# Reshaping an antibody Fv against a DUF465 protein

The starting design is an antibody Fv modelled along the helices and a connecting loop of a DUF465 domain-containing protein from an Acidobacteriota bacterium.

Target: MDNKYISERVSSIRQEIEELRNLNEKYRAHNEHAVIEKSAHQNRELRLSQIKQELAIMLKGCGLQLPTP

Starting design: VH: QVQLQESGAELVRPGASVKLSCKASGYDSIFSGMNWVKQRPGQGLEWIGNIDPINGETNYNQKFKDKATLTVDKSSNTAYIQLSSPTSEDSAVYYCTRAVIFDSYWGQGTTLTVSA VL: DIQLTQSPALMSASPGEKVTMTCSASSSVSYIYWYQQKPRSSPKPWIYLTSNLYSGVPARFSGSGSGTSYSLTISSMEAEDAATYYCQQLKSYPLTFGGGTKLELK

Predicted complex (target, then binder):
């Protein structure tokens, strides 16, 4: 397993997690949402779950602790 | 920064199927549905439908269900609208639009002319 | 389907006049979105969530309303405000627009 590849992927995942969290904060700032915003929010939540799981698998394979959200 | 770039103007004969494209950029937009809006010359705005960029699910305005087919290509972040059996009633500007939270983004519009 | 009816379809105003146009929904919506469109241009997002101005929209614009009755107001007309304004609902499919109010400079 290429250590440079893993390091770059982890950095990319961390950046993506931050961007998704920022968008979710904007979404949660309001009580009522357009139907198209609800759909986009569901897609972001799914993506967030997927990349958190990917990160956990990669860090476990390298003996690193997964950072909490 | 979300940007929507639509394909260039089209001139087609009646019955010749046509496919218009809308390329999106910007991370914020890759999860939001792509909407398509029609505007005939001197007329108002009509929502045609939208497509989810992740799972490809579509919602159509019933008026356009048998006219328009929406697709996406995830690898190029491009959405398409195909118009079947075009007639002069399909001559219009077609916009792609995308909402990200509170921001609304519009393409520049593609003019379709269906010559008799 | 939620039908949006904009009134008036056509109106004129002199510089400095207060302008008010309306958007009525056939059933309750939570929020209305407004767009400004000038000839040969795409619609520009103008007001979101009924009352919030998009970046770059002049402060003389405001939006208000609830339920089925909404309005867009210009406190003091300027020449650049001459345009067609559309309202839109995003509460339920199909997404729908009003028919537009064309505002002309008198």
């Amino acid at each position: 397993m290429d250590n440079k590849y893993i390091s770059e992927r982890v950095s990319s995942i961390r950046q993506e997690i931050e961007e998704l969290r920022n968008l979710n904060e904007k979404y949660r700032a309001h009580n009522e949402h357009a139907v198209i915003e609800k759909s986009a929010h569901q897609n972001r939540e799914l993506r967030l779950s997927q990349i958190k799981q990917e990160l956990a698998i990669m860090l476990k394979g390298c003996g690193l602790q997964l950072p909490t959200p | 920064q979300v940007q929507l770039q639509e394909s260039g103007a089209e001139l087609v004969r009646p019955g010749a199927s046509v496919k218009l494209s809308c390329k999106a950029s910007g991370y914020d937009s890759i999860f939001s549905g792509m909407n398509w809006v029609k505007q005939r010359p001197g007329q108002g705005l009509e929502w045609i439908g939208n497509i989810d960029p992740i799972n490809g699910e579509t919602n159509y305005n019933q008026k356009f269900k048998d006219k328009a087919t929406l697709t996406v290509d995830k690898s190029s972040n491009t959405a398409y609208i195909q118009l079947s059996s075009p007639t002069s009633e399909d001559s219009a500007v077609y916009y792609c639009t995308r909402a990200v939270i509170f921001d609304s983004y519009w393409g520049q519009g593609t003019t379709l002319t269906v010559s008799a | 389907d939620i039908q949006l009816t904009q009134s008036p379809a056509l109106m004129s105003a002199s510089p400095g006049e207060k302008v008010t146009m309306t958007c009525s929904a056939s059933s309750s919506v939570s929020y209305i979105y407004w767009y400004q469109q000038k000839p040969r241009s795409s619609p520009k997002p103008w007001i979101y969530l009924t009352s919030n101005l998009y970046s770059g929209v002049p402060a003389r614009f405001s939006g208000s309303g609830s339920g089925t009755s909404y309005s867009l107001t210009i406190s003091s007309m300027e020449a650049e405000d001459a345009a067609t304004y559309y309202c839109q609902q995003l509460k339920s499919y199909p997404l729908t627009f009003g028919g537009g109010t064309k505002l002309e400079l008198k």

Numbering is sequential along each chain. Binder residues carry VH or VL; all others are the target's. CDR-H1 lies across Glu16 to Leu23 and Asn43 to Arg47, while CDR-H2 meets Asn43. CDR-H3 covers Leu23, Lys26, Tyr27 and His30, and VL spans His30 to Ile36.

Every structure and outcome here is a computer prediction, not a laboratory measurement.

## Step 1: VH Ser32Gly/VL Leu95Lys

Problem: What follows from trimming CDR-H1 and adding charge to CDR-L3?

Solution: Predicted affinity is essentially unchanged, and the starting design stays. The pose shifts, however. VL Leu95 only grazed Val35 and Ile36, whereas lysine hydrogen-bonds to the Thr68 and Pro69 backbone. VH position 32 trades a faint touch on Ala40 for one on Pro69.

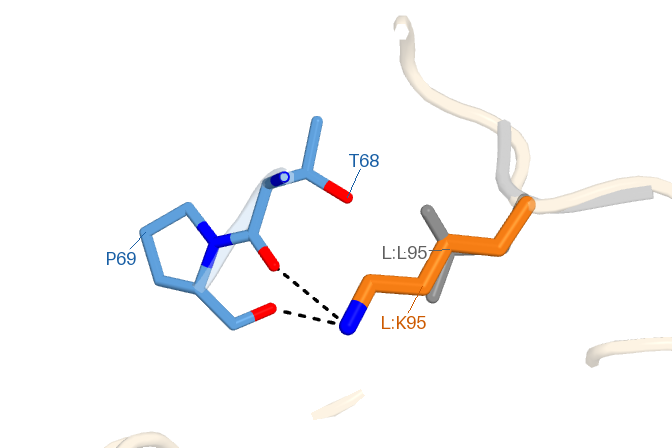
VL Leu95Lys near Thr68 and Pro69, with the old binder laid onto the new pose (old side chain gray, new orange, target blue). Here and below, any dashes link polar atoms that lie close in one sampled model; the text counts only contacts that most of the models share.

## Step 2: VH Tyr27Arg/VL Leu49Phe

Problem: How do arginine in CDR-H1 and phenylalanine in CDR-L2 fare?

Solution: The pair is predicted to bind better and becomes the best design so far. VH Tyr27 hydrogen-bonded to Glu16 and lay against Glu19 and Leu20; arginine instead forms a salt bridge with Glu19. VL position 49 moves from His30 to Glu32. Positive charge plausibly suits the acidic patch, but either mutation could be responsible.

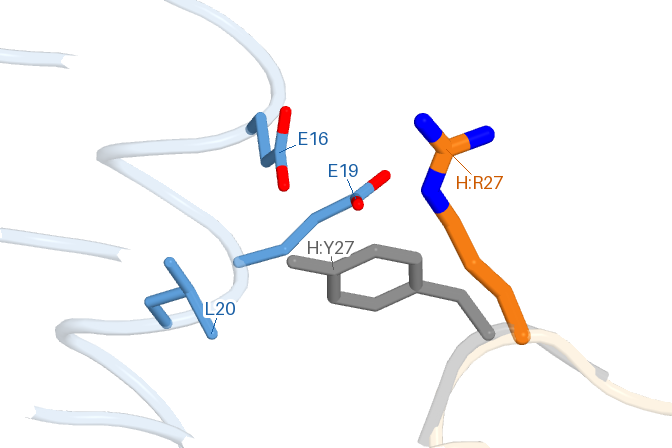
VH Tyr27Arg beside Glu16, Glu19 and Leu20.

## Step 3: VH Ile101Tyr/VL Lys91Tyr

Problem: What does a tyrosine in each CDR3 do?

Solution: Predicted affinity decreases, so neither is kept. VH Tyr101 still rests on Lys26 and Tyr27 but loses isoleucine's backbone hydrogen bond to Glu37. VL Tyr91 finds His33 and Ala34, where lysine merely brushed Val35. VH Phe102 leaves His30 for Lys26, suggesting that added bulk displaces neighbors.

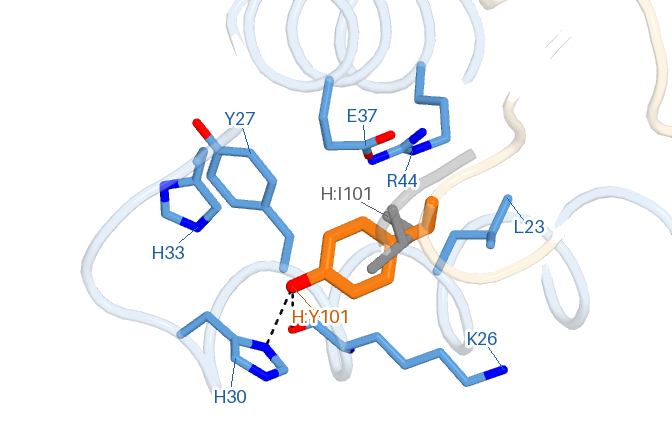
VH Ile101Tyr among Lys26, Tyr27 and Glu37.

## Step 4: VH Asp28Trp/VH Asn35Trp

Problem: What happens with two tryptophans in CDR-H1?

Solution: This poorer predicted binder is discarded. VH Asp28 lay against Leu23, and VH Asn35 skimmed Ile36. The variant cannot be placed reliably, so crowding by the large rings is only a guess.

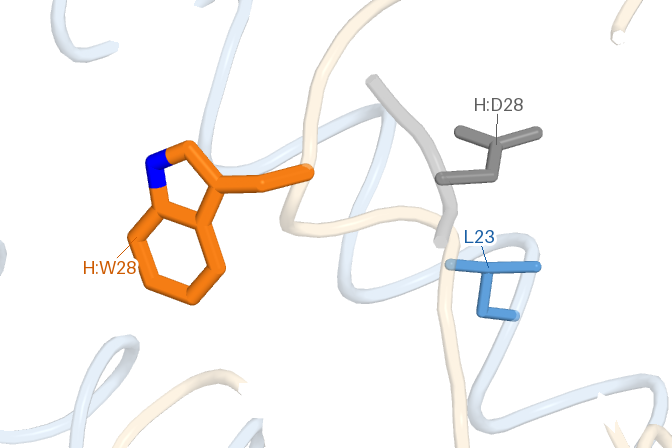
VH Asp28Trp near Leu23, with the variant laid onto the earlier pose.

## Step 5: VH Gly33Pro/VH Ile101Val

Problem: What comes of proline in CDR-H1 and a shorter side chain in CDR-H3?

Solution: A predicted gain makes this the best design so far. VH Gly33 had no lasting contact, whereas proline sits against Ile36 and Ser39 and may stiffen the loop. VH Val101 keeps Lys26 and the backbone bond to Glu37, exchanging Tyr27 for Leu23. Their contributions cannot be separated.

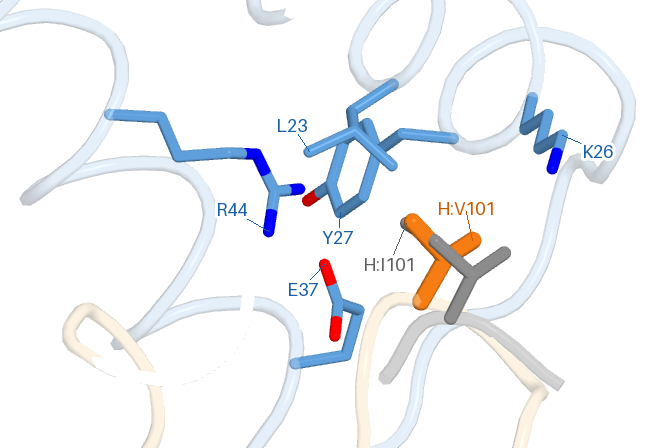
VH Ile101Val beside Leu23, Lys26, Tyr27 and Glu37.

## Step 6: VH Arg27Tyr/VH Val101Tyr

Problem: How does tyrosine serve at these CDR-H1 and CDR-H3 positions?

Solution: The variant is predicted to bind worse and is dropped. VH Tyr27 swaps the Glu19 salt bridge for a hydrogen bond to Glu16. VH Tyr101 adds hydrogen bonds to Arg44 and the Leu23 and Asn24 backbone, while VH Val100 loses Leu23. These richer contacts do not explain the decline.

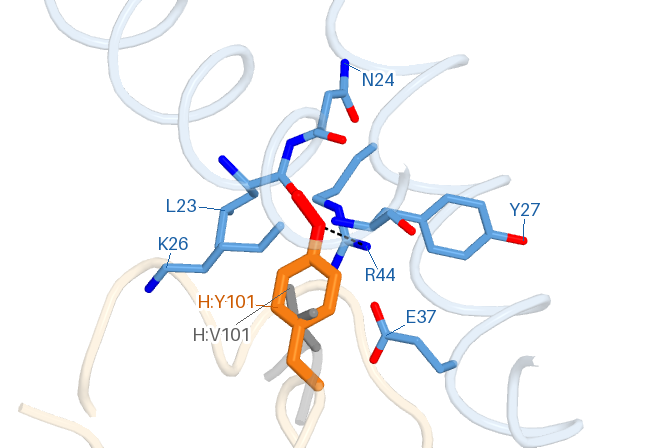
VH Val101Tyr near Leu23, Asn24 and Arg44.

## Step 7: VH Arg27Tyr/VH Phe102Tyr

Problem: What if the CDR-H3 tyrosine goes one position further along?

Solution: Predicted affinity holds level, and the step 5 design stays. VH Tyr102 covers Lys26 and His30 as phenylalanine did. VH Tyr27 again gives up the salt bridge, perhaps compensating through Glu16 and Leu20.

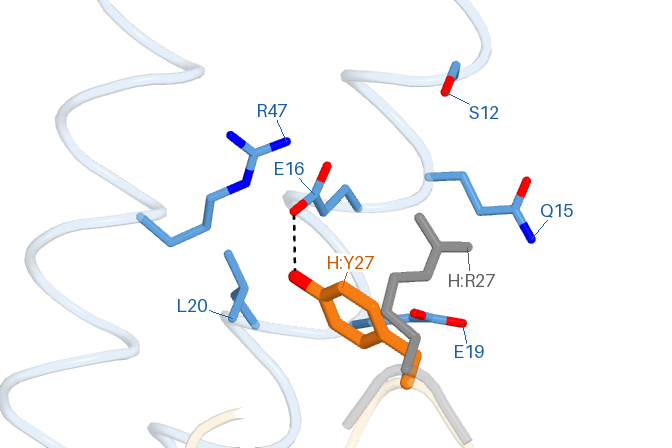
VH Arg27Tyr beside Glu16, Glu19 and Leu20.

## Step 8: VH Ile54Asn/VL Ser30Arg

Problem: What do asparagine in CDR-H2 and arginine in CDR-L1 bring?

Solution: They are expected to reduce affinity and are not retained. VL Arg30 adds a salt bridge to serine's contact with Glu32, but VL Phe49 loses that residue. VH Asn54 still meets Asn43. An exposed salt bridge may be too weak to repay the lost nonpolar surface.

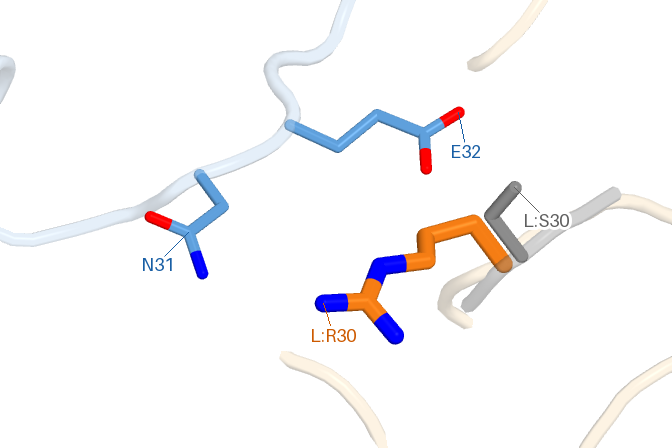
VL Ser30Arg beside Asn31 and Glu32.

## Step 9: VH Phe31Tyr/VL Phe49Gln

Problem: How do more polar side chains fare in CDR-H1 and CDR-L2?

Solution: Predicted binding is about the same, so nothing carries forward. VH Tyr31 keeps phenylalanine's place among Leu20, Asn43, Arg44 and Arg47 and adds a hydrogen bond to Glu16. VL Gln49 only skims the loop where phenylalanine pressed on His30, Glu32 and His33. The effects may cancel.

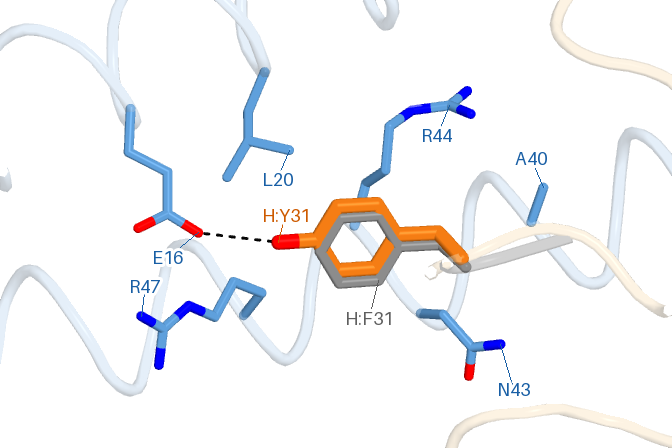
VH Phe31Tyr among Glu16, Leu20, Asn43, Arg44 and Arg47.

## Step 10: VL Phe49His/VL Leu90Met

Problem: What about histidine in CDR-L2 and methionine in CDR-L3?

Solution: Together they are expected to enhance affinity, giving the best design so far. VL His49 hydrogen-bonds to His30 and Glu37, which phenylalanine's ring cannot do. VL Met90 preserves leucine's contacts with Ala34 and Ile36 and its backbone bond to Val35. VH Phe102 spreads onto Tyr27, His33 and Glu37, although VH Val101 and VL Tyr31 lose hydrogen bonds involving the backbone. A polar ring seems to suit this loop, but methionine may contribute too.

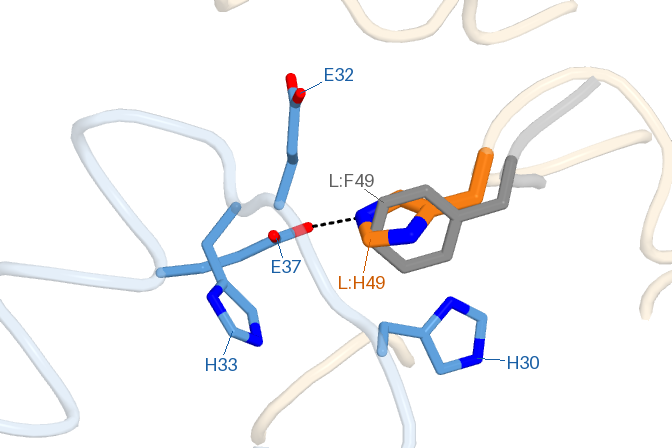
VL Phe49His among His30, Glu32, His33 and Glu37.

## Step 11: VH Ile54Ser/VH Phe102Trp

Problem: What follows from less bulk in CDR-H2 and more in CDR-H3?

Solution: The result is a predicted loss, and the step 10 design stays. VH Ser54 scarcely reaches Asn43, where isoleucine rested. VH Trp102 keeps Lys26 and finds Leu23 but abandons Tyr27, His30, His33 and Glu37, perhaps because it outgrows phenylalanine's niche.

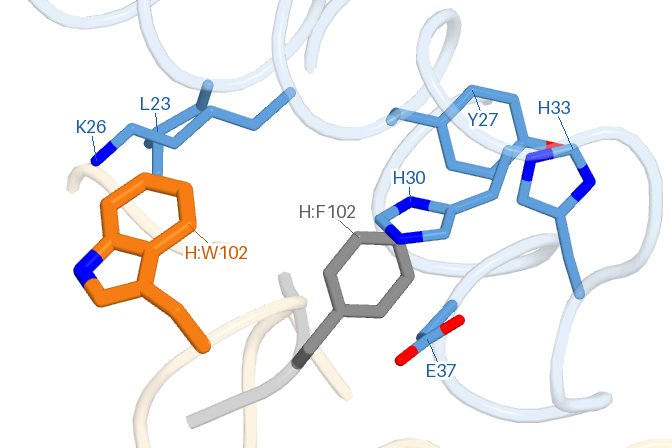
VH Phe102Trp near Leu23, Lys26, Tyr27, His30, His33 and Glu37.

## Step 12: VH Ser32Arg/VL Tyr31Leu

Problem: How does one mutation in each CDR1 play out?

Solution: Predicted affinity decreases sharply, and both are discarded. VL Leu31 touches Glu32 and His33 but lacks tyrosine's hydrogen bond to the Glu32 backbone. VH Arg32 presses on Ala40, which serine only grazed, and VH Val101 loses Leu23 and Lys26. Either the missing hydroxyl or the long arginine could unsettle the fit.

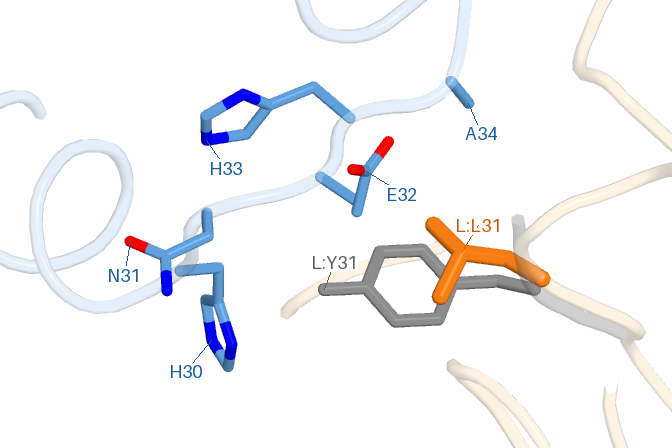
VL Tyr31Leu beside Glu32 and His33.

## Step 13: VH Val101Tyr/VH Phe102Tyr

Problem: What do adjacent tyrosines do in CDR-H3?

Solution: They make a poorer predicted binder and are dropped. VH Tyr101 gains Glu37 but loses Leu23 and Tyr27, and VH Tyr102 retains only Lys26. Every variant with VH Tyr101 has declined, whereas VH Tyr102 was tolerated in step 7, so position 101 is the likelier cause.

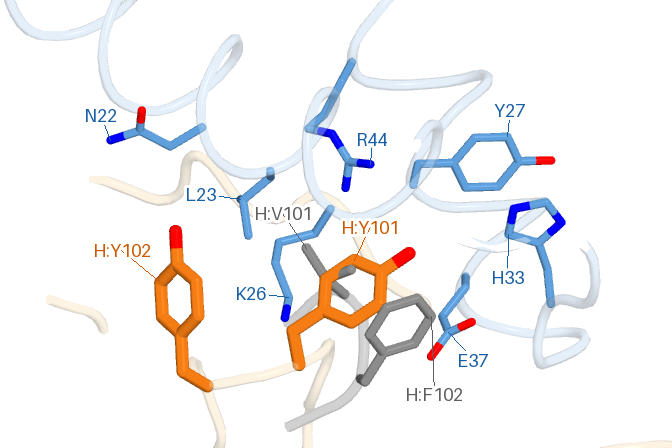
VH Val101Tyr/VH Phe102Tyr near Leu23, Lys26, Tyr27 and Glu37.

## Step 14: VH Pro53Trp/VH Val100Phe

Problem: How do aromatic rings fare in CDR-H2 and CDR-H3?

Solution: This design is predicted to bind far worse and is set aside. VH Trp53 loses proline's light touch on Asn43. VH Phe100 only brushes Leu23, where valine sat snugly, and VH Pro33 loses Ser39. The rings may distort their loops.

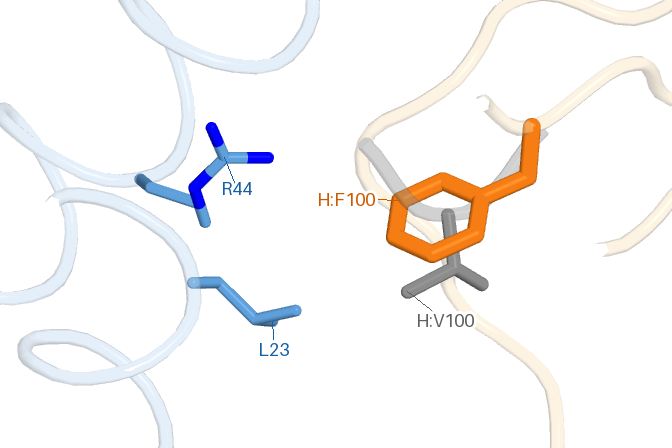
VH Val100Phe near Leu23 and Arg44.

## Step 15: VH Arg27Tyr/VL Tyr93Phe

Problem: What if CDR-H1 regains its tyrosine while CDR-L3 sheds a hydroxyl?

Solution: Predicted affinity hardly moves, and the step 10 design stays. VL Phe93 keeps Val35 and adds Ile36, so the hydroxyl seems dispensable on this nonpolar patch. VH Tyr27 again replaces the Glu19 salt bridge with a Glu16 hydrogen bond.

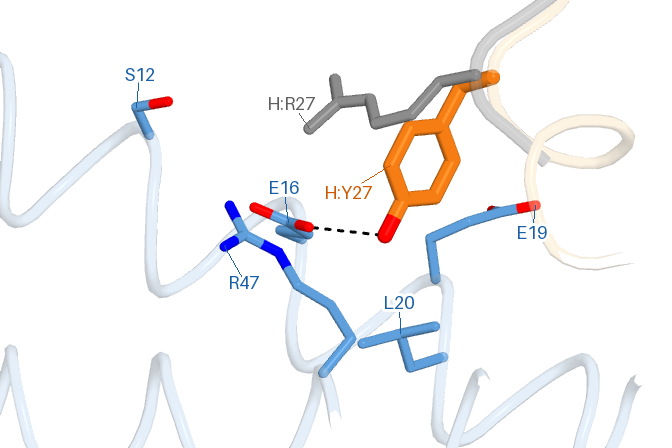
VH Arg27Tyr alongside Glu16, Glu19 and Leu20.

## Step 16: VH Arg27Tyr/VL Lys91Tyr

Problem: And if that reversion accompanies a new tyrosine in CDR-L3?

Solution: It brings a predicted loss and is not kept. VH Tyr27 behaves as before, and VL Tyr91, like lysine, only skims the target. Since steps 7 and 15 tolerated the reversion, suspicion falls on VL Tyr91. Losing positive charge near Glu32 might matter, but the contacts do not settle it.

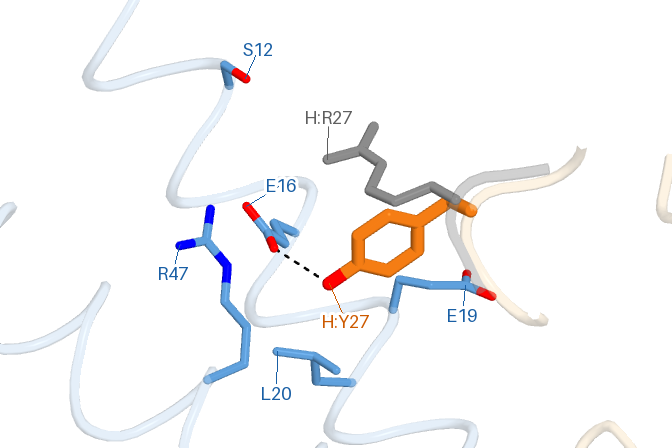
VH Arg27Tyr next to Glu16, Glu19 and Leu20.

## What this target wants from a binder

The best overall is the step 10 design, predicted to bind far better than the start, with a confidently modelled interface. It carries VH Tyr27Arg/VH Gly33Pro/VH Ile101Val/VL Leu49His/VL Leu90Met.

Final design: VH: QVQLQESGAELVRPGASVKLSCKASGRDSIFSPMNWVKQRPGQGLEWIGNIDPINGETNYNQKFKDKATLTVDKSSNTAYIQLSSPTSEDSAVYYCTRAVVFDSYWGQGTTLTVSA VL: DIQLTQSPALMSASPGEKVTMTCSASSSVSYIYWYQQKPRSSPKPWIYHTSNLYSGVPARFSGSGSGTSYSLTISSMEAEDAATYYCQQMKSYPLTFGGGTKLELK

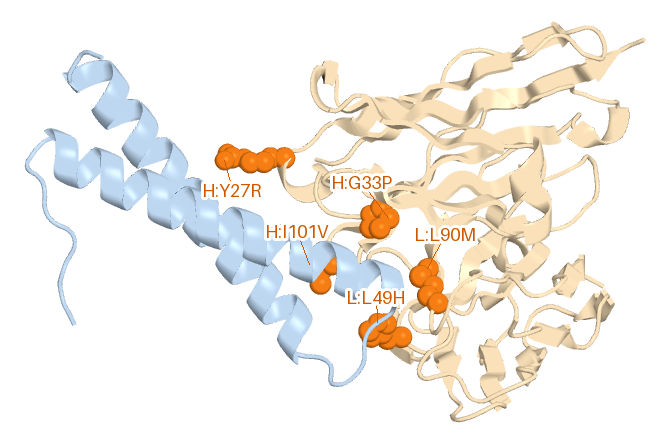
The final complex, with the target pale blue, the binder pale orange and side chains that differ from the start as orange spheres.

Along the helices, the predictions favor compact nonpolar residues: VH Val100 and VH Val101 on Leu23, VH Pro33 on Ile36 and Ser39, and VH Ile54 on Asn43. Aromatic rings fit at VH 31, between Leu20 and Arg44, and at VH 102 against Lys26 and His30, where phenylalanine is the safest choice. VH 27 accepts arginine or tyrosine facing Glu16 and Glu19.

Around the loop, they favor rings that hydrogen-bond: VL His49 to His30 and Glu37, and VL Tyr31 to Glu32. The Ala34 to Ile36 stretch suits nonpolar partners such as VL Met90 and an aromatic at VL 93.

They disfavor tyrosine at VH 101 or VL 91, polar replacements at VH 54, and added bulk at VH 28, 32, 35, 53 or 100, as well as tryptophan at VH 102. Because mutations came in pairs, each single-position preference remains an inference.